Side-chain replacements in a minibinder directed at a RidA family protein

A site built largely from loops poses a mixed chemical problem. Its exposed backbone and polar side chains are already well solvated, so a binder must compensate for the water it displaces while also fitting the nonpolar groups among them. The target here, a bacterial RidA family protein, presented such loops beside a stretch of helix. All structures and binding outcomes described below were predicted computationally, and none was measured.

Target sequence: MKKTNRRTFIRRGAVAAAAVTAAAVPSRAAAQGDKPAKKVHYRNGRKPEKPPLFNGTISYGSLVFIAGVGYHMEGDIKVHTKGVLDQIQQQLESIGSSMEKVLKCNVYLNDLKDYAGMNEMFQGRFGAEPPVRTTIAAAGGIPGNSLVEIDVIATL

Starting binder, 67 residues: YDPDKVESYSREEFIDVYKEYFDGKEADKAVRKLRKMSDAQIKKQAKSLKFAYDNNLFDSYMMSVLN

This is the structural model for those sequences.
Amino acid sequence: MKKTNRRTFIRRGAVAAAAVTAAAVPSRAAAQGDKPAKKVHYRNGRKPEKPPLFNGTISYGSLVFIAGVGYHMEGDIKVHTKGVLDQIQQQLESIGSSMEKVLKCNVYLNDLKDYAGMNEMFQGRFGAEPPVRTTIAAAGGIPGNSLVEIDVIATL
Amino acid sequence: YDPDKVESYSREEFIDVYKEYFDGKEADKAVRKLRKMSDAQIKKQAKSLKFAYDNNLFDSYMMSVLN
Repeated sequence: MKKTNRRTFIRRGAVAAAAVTAAAVPSRAAAQGDKPAKKVHYRNGRKPEKPPLFNGTISYGSLVFIAGVGYHMEGDIKVHTKGVLDQIQQQLESIGSSMEKVLKCNVYLNDLKDYAGMNEMFQGRFGAEPPVRTTIAAAGGIPGNSLVEIDVIATL
Repeated sequence: YDPDKVESYSREEFIDVYKEYFDGKEADKAVRKLRKMSDAQIKKQAKSLKFAYDNNLFDSYMMSVLN
């Protein structure tokens, strides 16, 4: 009885030492001078006169969100995947990010048969530490006859 | 450009859409690619730009010409 209670107390003591969670409180103070905000990045810095349906590039603090990018010229899955990734790279670089700073991407295929061809063009585009990834085939296709659409979340 | 009239643009008016969108080397690259396209390909691309405008895909369509 006593030995079991002491072992239980030690584990409760370790949970009580979760006062370590109080050490996480300072994150608010660290952000006070640099409170992050939603920022829309317009191409060439030119804000449209009317709100668009959606924006292509938004940042929040050090996080960057790139809207889904398709490819709208003729080509097979390799042409489309290269074109999409080249455009994403240009968008990231235009605001001081890079392909190596991508944290997550979502890949939407017109048809899952193109999975291998997409992977061939995807491999190595994000450096030595590629992002986490989700891949699905979209029922009913992708806007503008694109074979692949990719969105990303990156860091500055 | 005027998305409601782009399908009736001359080839040079259509190319000017890209010259206004891109700067420097990108503009030169886009123009070079467009000048290699047939008249039929230009008309198809012009129809696509109307769709792109209506669906907020204009940037994606323009950038596809470069890549």

In the starting model, binder helix 4 lay along target residues G70 to M73 and reached the target helix bearing D86, Q87 and Q90. The binder's loop residue N56 met target L53 and F54, its K44 paired with target E74, and its Y21 and E26 engaged target R43.

1. In terms of predicted binding, S48→R was an improvement over the starting design. The serine, in binder helix 3, had no stable contact, whereas arginine formed a salt bridge with target E74 and lay against target N145, suggesting that its reach and charge suited this acidic spot. Binder K33, Q45 and F51 also gained contacts, although the E26 salt bridge was lost. The replacement was kept.

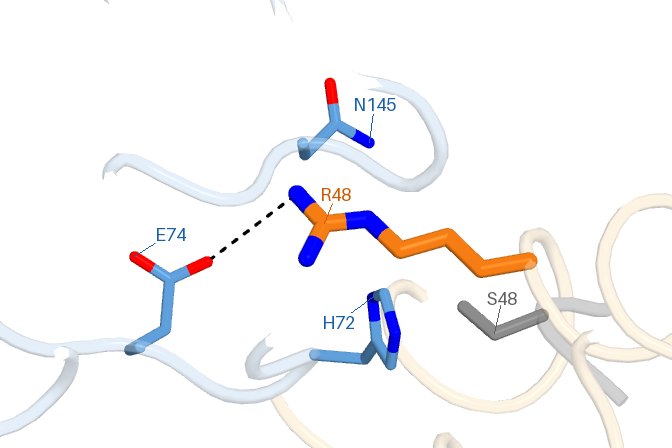
S48→R beside target H72, E74 and N145, with the old side chain in gray, the new one in orange and target residues in blue. Dashes in these pictures mark polar contacts in a single prediction; the description keeps to bonds found in a majority of the models.

2. Carrying R48→K, the binder was predicted to be severely impaired relative to the best design so far. Arginine had engaged target E74 and N145, but the lysine variant could not be placed reliably. Positive charge alone appeared insufficient, perhaps because lysine lacks the flat, multiply hydrogen-bonding guanidinium group. R48 stayed.

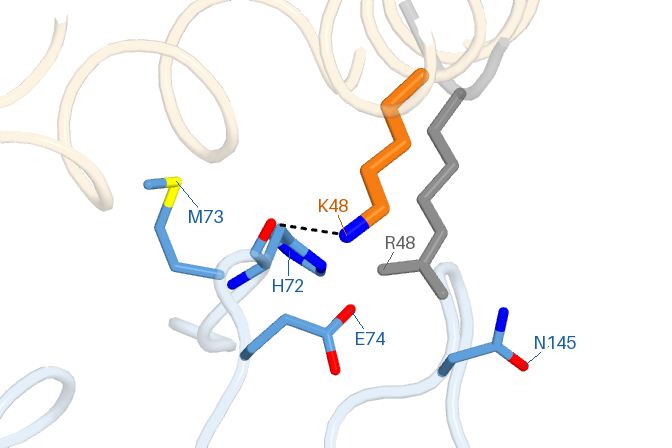
R48→K with target H72, M73, E74 and N145.

3. The design with K33→M + Y61→T + M63→H was assessed as probably a much worse binder. K33 in binder helix 2 had touched target M73, while Y61 and M63 in helix 4 had rested on target H72 and Q87, respectively. Loss of this packing may have mattered, but no dependable complex emerged and the effects could not be separated. None was retained.

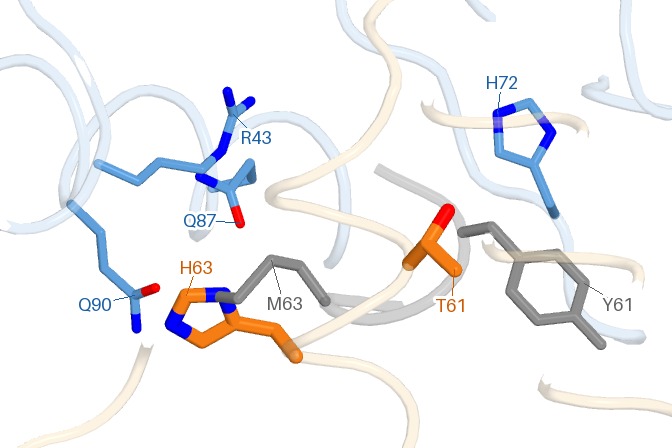
M63→H and Y61→T with target R43, H72, Q87 and Q90.

4. The sequence containing Y21→F was predicted to bind about as tightly as the best design so far. Removing the hydroxyl from this helix 1 residue ended its hydrogen bond to target R43, but the ring still leaned on the arginine. Binder S64 also lost contact with target M73. The hydrogen bond seemed to contribute little, and without a gain the tyrosine remained.

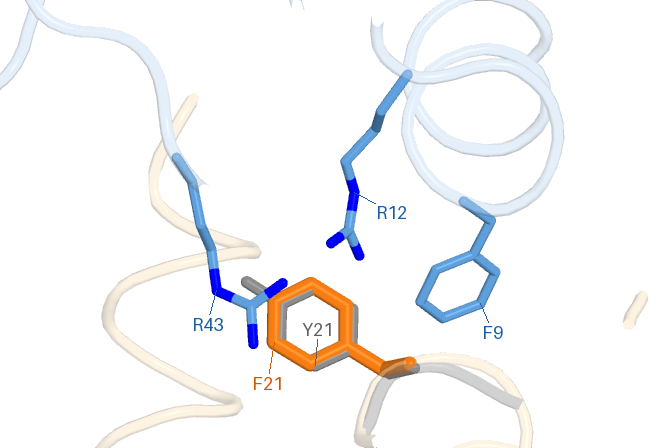
Y21→F with target F9, R12 and R43, the old binder superimposed on the new pose.

5. K33→R + S60→N was flagged for a possible large loss of affinity. Binder K33 had contacted target M73, and S60, in helix 4, had hydrogen-bonded to target H72 and the G70 backbone. Both replacements preserved the general chemistry while adding bulk. With no trustworthy pose, the contacts could not show which was responsible, and the pair was set aside.

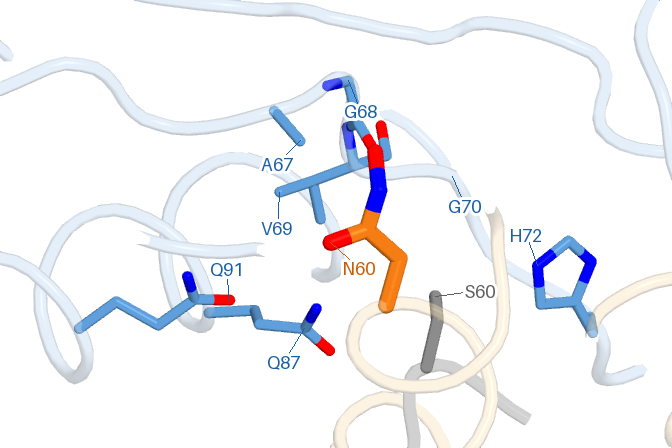
S60→N with target A67 to G70, H72, Q87 and Q91.

6. Adding F22→W + S60→T + S64→M was expected to make binding much weaker. Binder loop residue F22 had only grazed target R43, but S64 in helix 4 had fitted against target Y71, H72 and M73 and hydrogen-bonded to the H72 backbone. Methionine lacks serine's hydroxyl, and branching at binder position 60 might have added crowding. The variant's placement was too uncertain to check either idea, and it was dropped.

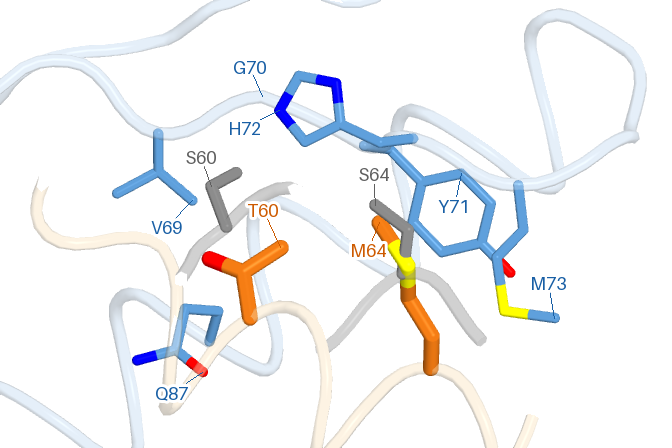
S64→M and S60→T with target V69 to M73 and Q87.

7. For computed binding, S60→L + Y61→H + S64→T was a long step backward. All three binder positions had contacted target H72. Leucine could not supply the side-chain hydrogen bonds of S60, histidine offered a smaller ring, and threonine added a methyl group close to the target loop. Any of these might have contributed, since no reliable arrangement was found. The set was discarded.

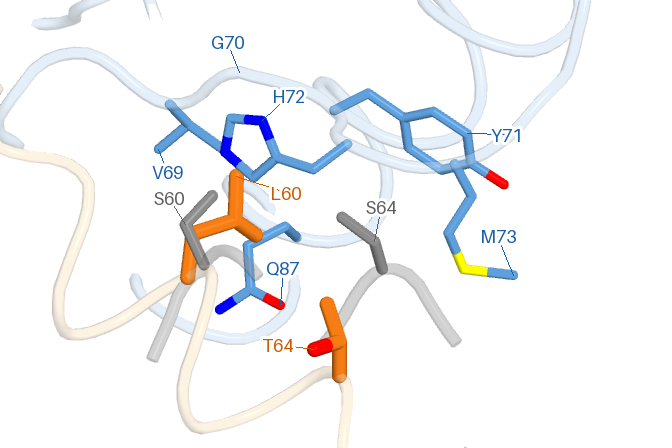
S60→L and S64→T with target V69 to M73 and Q87.

8. With N56→D + D59→F + N67→Y, the binder was impaired in predicted binding. Binder N56 had hydrogen-bonded to the backbone of target F54, D59 in helix 4 had skimmed target R43, and the terminal N67 had lain against target G83 and D86. The replacements moved a negative charge and introduced bulky rings, but an uncertain pose left the cause unresolved. This design was not pursued.

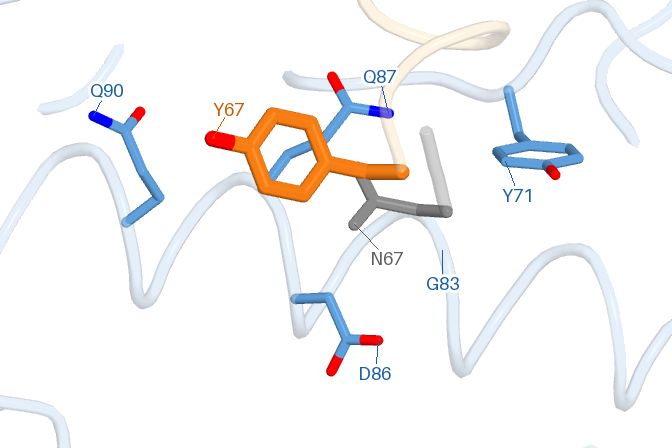
N67→Y with target Y71, G83, D86, Q87 and Q90.

9. Y18→F + S60→N gave what was probably a much better binder. Binder N60 preserved serine's hydrogen bonds to target G70 and H72, packed against both, and reached target Q87 with another bond, so the longer amide appeared to bridge loop and helix. Position 18, in binder helix 1, had no persistent contact before or after. Binder R48 gained a bond to the target H72 backbone as Q45 lost its own, and binder K33 and S64 left target M73. Both replacements were carried forward. Neither was isolated, but the result cast suspicion on K33→R in design 5.

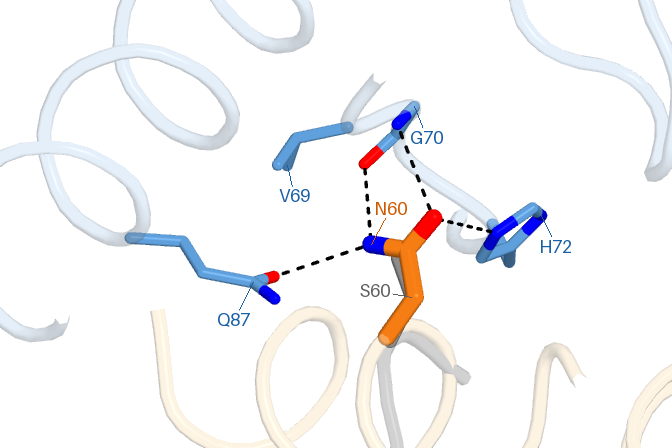
S60→N with target V69, G70, H72 and Q87.

10. The sequence containing V17→L + R48→K + V65→M was predicted to bind far more loosely, and was rejected. V17 in binder helix 1 had no regular partner, V65 in helix 4 had touched target M73, and R48 had engaged target H72, E74 and N145. No credible complex was obtained. Given design 2, the lysine alone could plausibly have caused the loss.

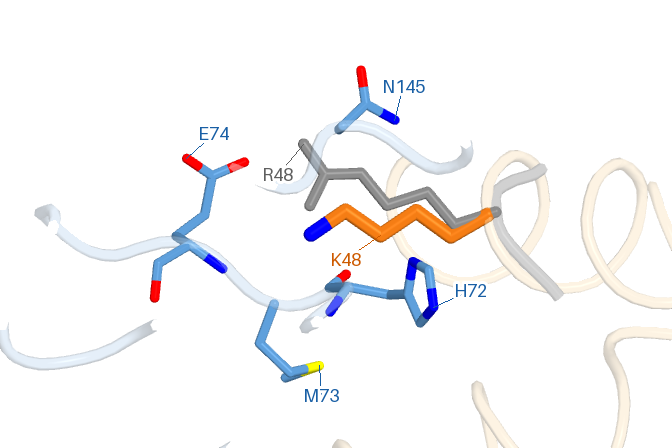
R48→K with target H72, M73, E74 and N145, the variant superimposed on the earlier design's pose.

11. The prediction for N56→G + N60→D pointed to a possible loss of affinity. Glycine gave up the hydrogen bond to target F54 and most of the packing on target L53 and F54. Aspartate at binder position 60 still bonded to target G70 and Q87 but no longer to H72, perhaps because it lacks the amide's donor group. Binder L57 gained contact with target P143, while N67 left target D86. Both asparagines stayed.

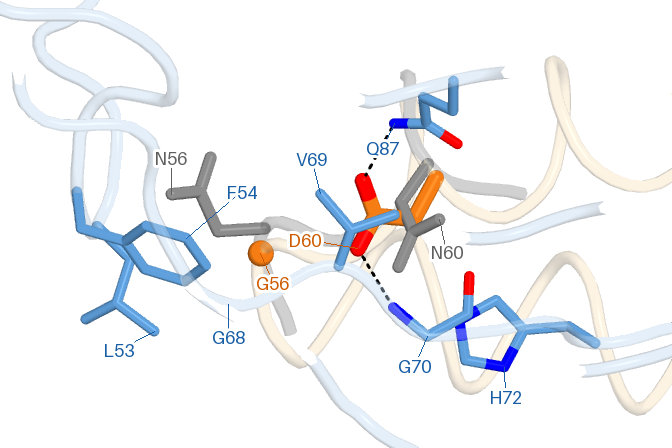
N60→D and N56→G with target L53, F54, G68 to G70, H72 and Q87.

12. Introducing N56→Q + M63→N was expected to weaken binding. The longer glutamine added contact with target P52 and a bond to the target L53 backbone, and binder position 63 still touched target Q87, so the contacts did not explain the decline. Glutamine's flexibility or the loss of methionine's nonpolar surface may have carried a cost. Neither was kept.

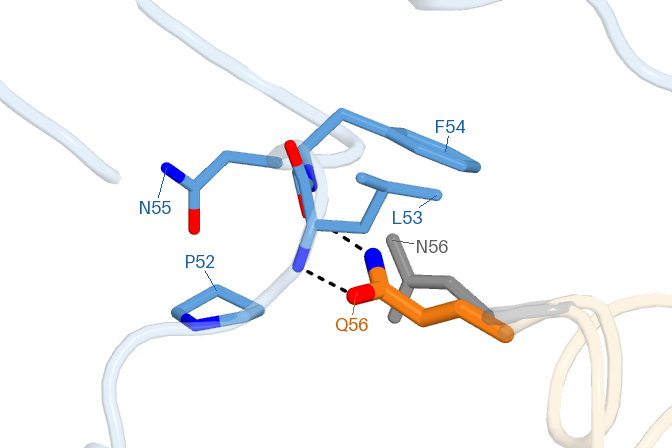
N56→Q with target P52, L53, F54 and N55.

13. In modelled binding, N56→Y was a major step back from the best design so far. Asparagine had fitted against target L53 and F54 and bonded to the backbone there, whereas the tyrosine variant had no well-defined placement. A large ring seemed poorly suited to this meeting of loops, and it was not adopted.

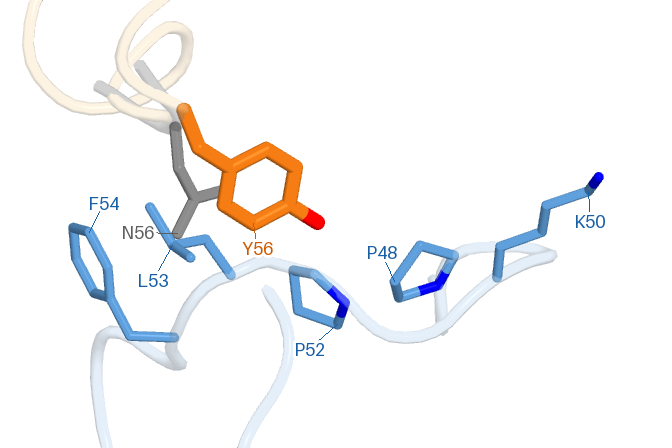
N56→Y with target P48, K50 and P52 to F54, the variant superimposed on the earlier design's pose.

14. Carrying N56→D + L57→M + L66→I, the binder was improved in predicted binding. D56 shifted to target P52 and L53, bonding to the backbone of L53 in place of F54. In binder helix 4, the flexible M57 settled on target P143, which leucine had only brushed, while position 66 remained without a lasting contact. Binder K33 gained a bond to target Y71 and N67 met target G83, although N60 lost its packing on target H72. All three were carried forward with the credit undivided, showing that D56, also present in design 8, could be accommodated.

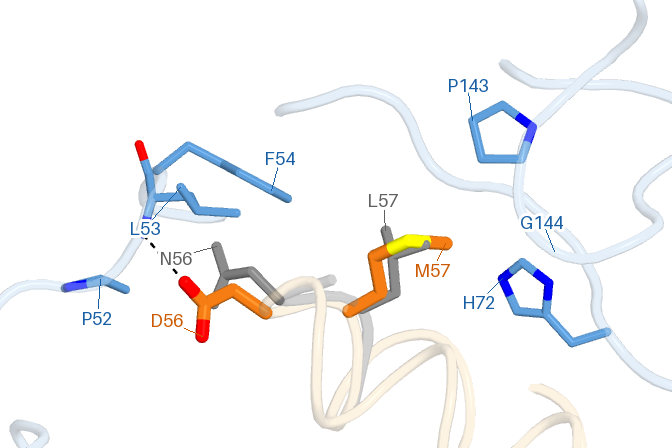
N56→D and L57→M with target P52 to F54, H72, P143 and G144.

15. N60→G produced what was probably a worse binder. Asparagine had lain against target V69 and G70 and hydrogen-bonded to target G70, H72 and Q87, whereas glycine made only glancing contact. This single replacement supported a role for the bridging amide, although glycine may also have loosened the helix. N60 was retained.

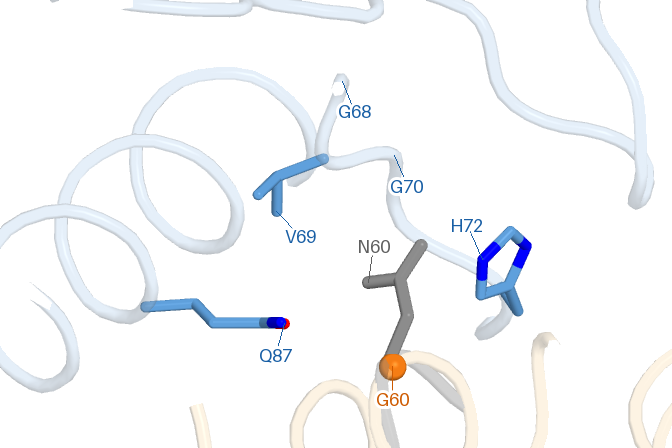
N60→G with target G68 to G70, H72 and Q87.

16. The sequence containing V65→A was predicted to bind more tightly. Alanine maintained the contact with target M73, and binder F18, Y61 and S64 now packed against that methionine too. The smaller residue may have let its neighbors close around M73, and alanine also favors helices. A salt bridge from binder E26 to target R43, which had reappeared, was lost again. The replacement was kept.

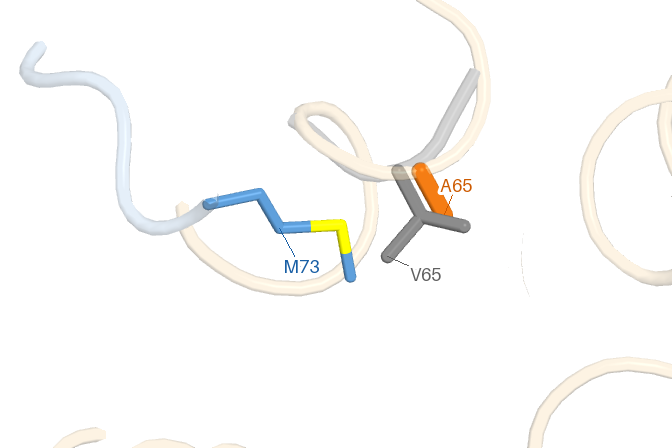
V65→A with target M73.

17. S64→Y + A65→V was marked as a possible steep drop in affinity. Binder S64 had nestled against target Y71 to M73, with A65 beside it on M73, and the variant could not be positioned with confidence. Restoring valine undid the preceding gain, and tyrosine was probably too large for the serine's place. Both were rejected.

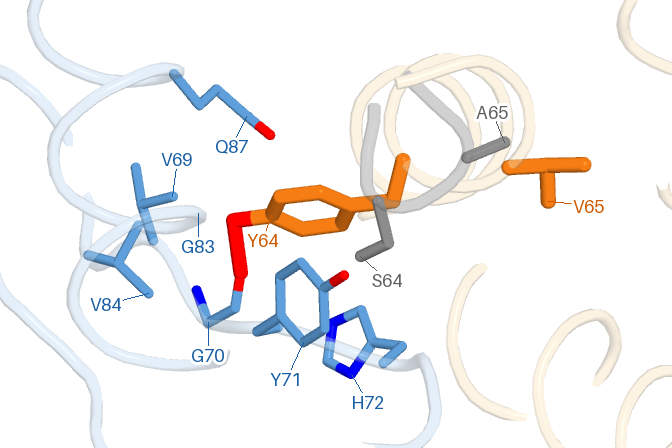
S64→Y and A65→V with target V69 to H72, G83, V84 and Q87.

18. Adding F18→S was expected to make binding weaker. The phenyl ring had rested on target M73, but serine made no sustained contact, and binder A65 lost its hold on M73 as well. The ring therefore seemed to help maintain a nonpolar enclosure for the methionine. F18 stayed.

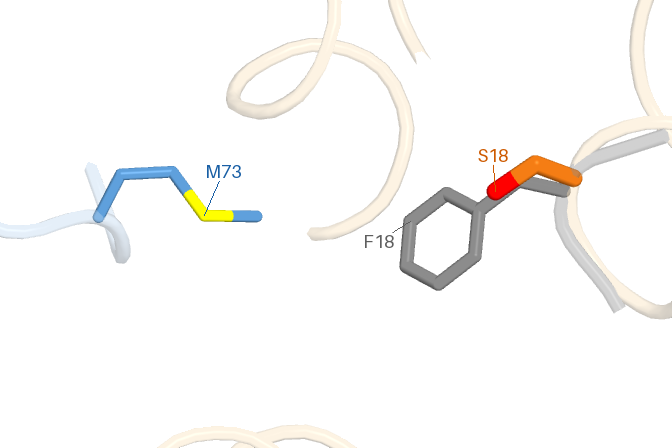
F18→S with target M73.

The best design overall was design 16, which carried Y18→F + S48→R + N56→D + L57→M + S60→N + V65→A + L66→I. It was predicted to bind far better than the starting design, and its interface was modelled with confidence.

Final sequence: YDPDKVESYSREEFIDVFKEYFDGKEADKAVRKLRKMSDAQIKKQAKRLKFAYDNDMFDNYMMSAIN

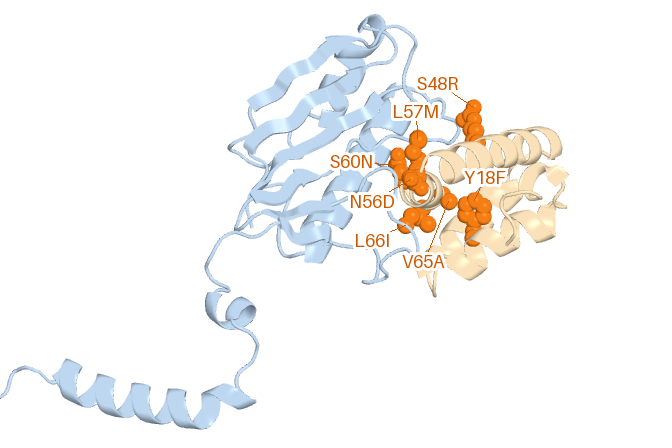
The whole final complex, with the target in pale blue, the binder in pale orange and side chains that differ from the start as orange spheres.

Taken together, the predictions favored a binder fitted closely to the target loop from V69 to E74. On the polar side, they favored arginine at binder position 48, reaching target H72, E74 and N145, and asparagine at 60, linking target G70 and H72 to Q87. Around target M73, they favored a phenyl ring at binder position 18 and a small alanine at 65, alongside Y61 and S64. Aspartate at binder position 56, against target P52 and L53, and methionine at 57, against target P143, were supported only as part of a group. The hydroxyl of binder Y21 appeared dispensable.

Single replacements in the binder argued against lysine at 48, tyrosine at 56, glycine at 60 and serine at 18. Every design that enlarged S64 or replaced Y61 or M63 also fared worse, though always with other changes present. The predictions thus favored reach where a polar partner lay farther off, and compact side chains where helix 4 pressed against the target loop.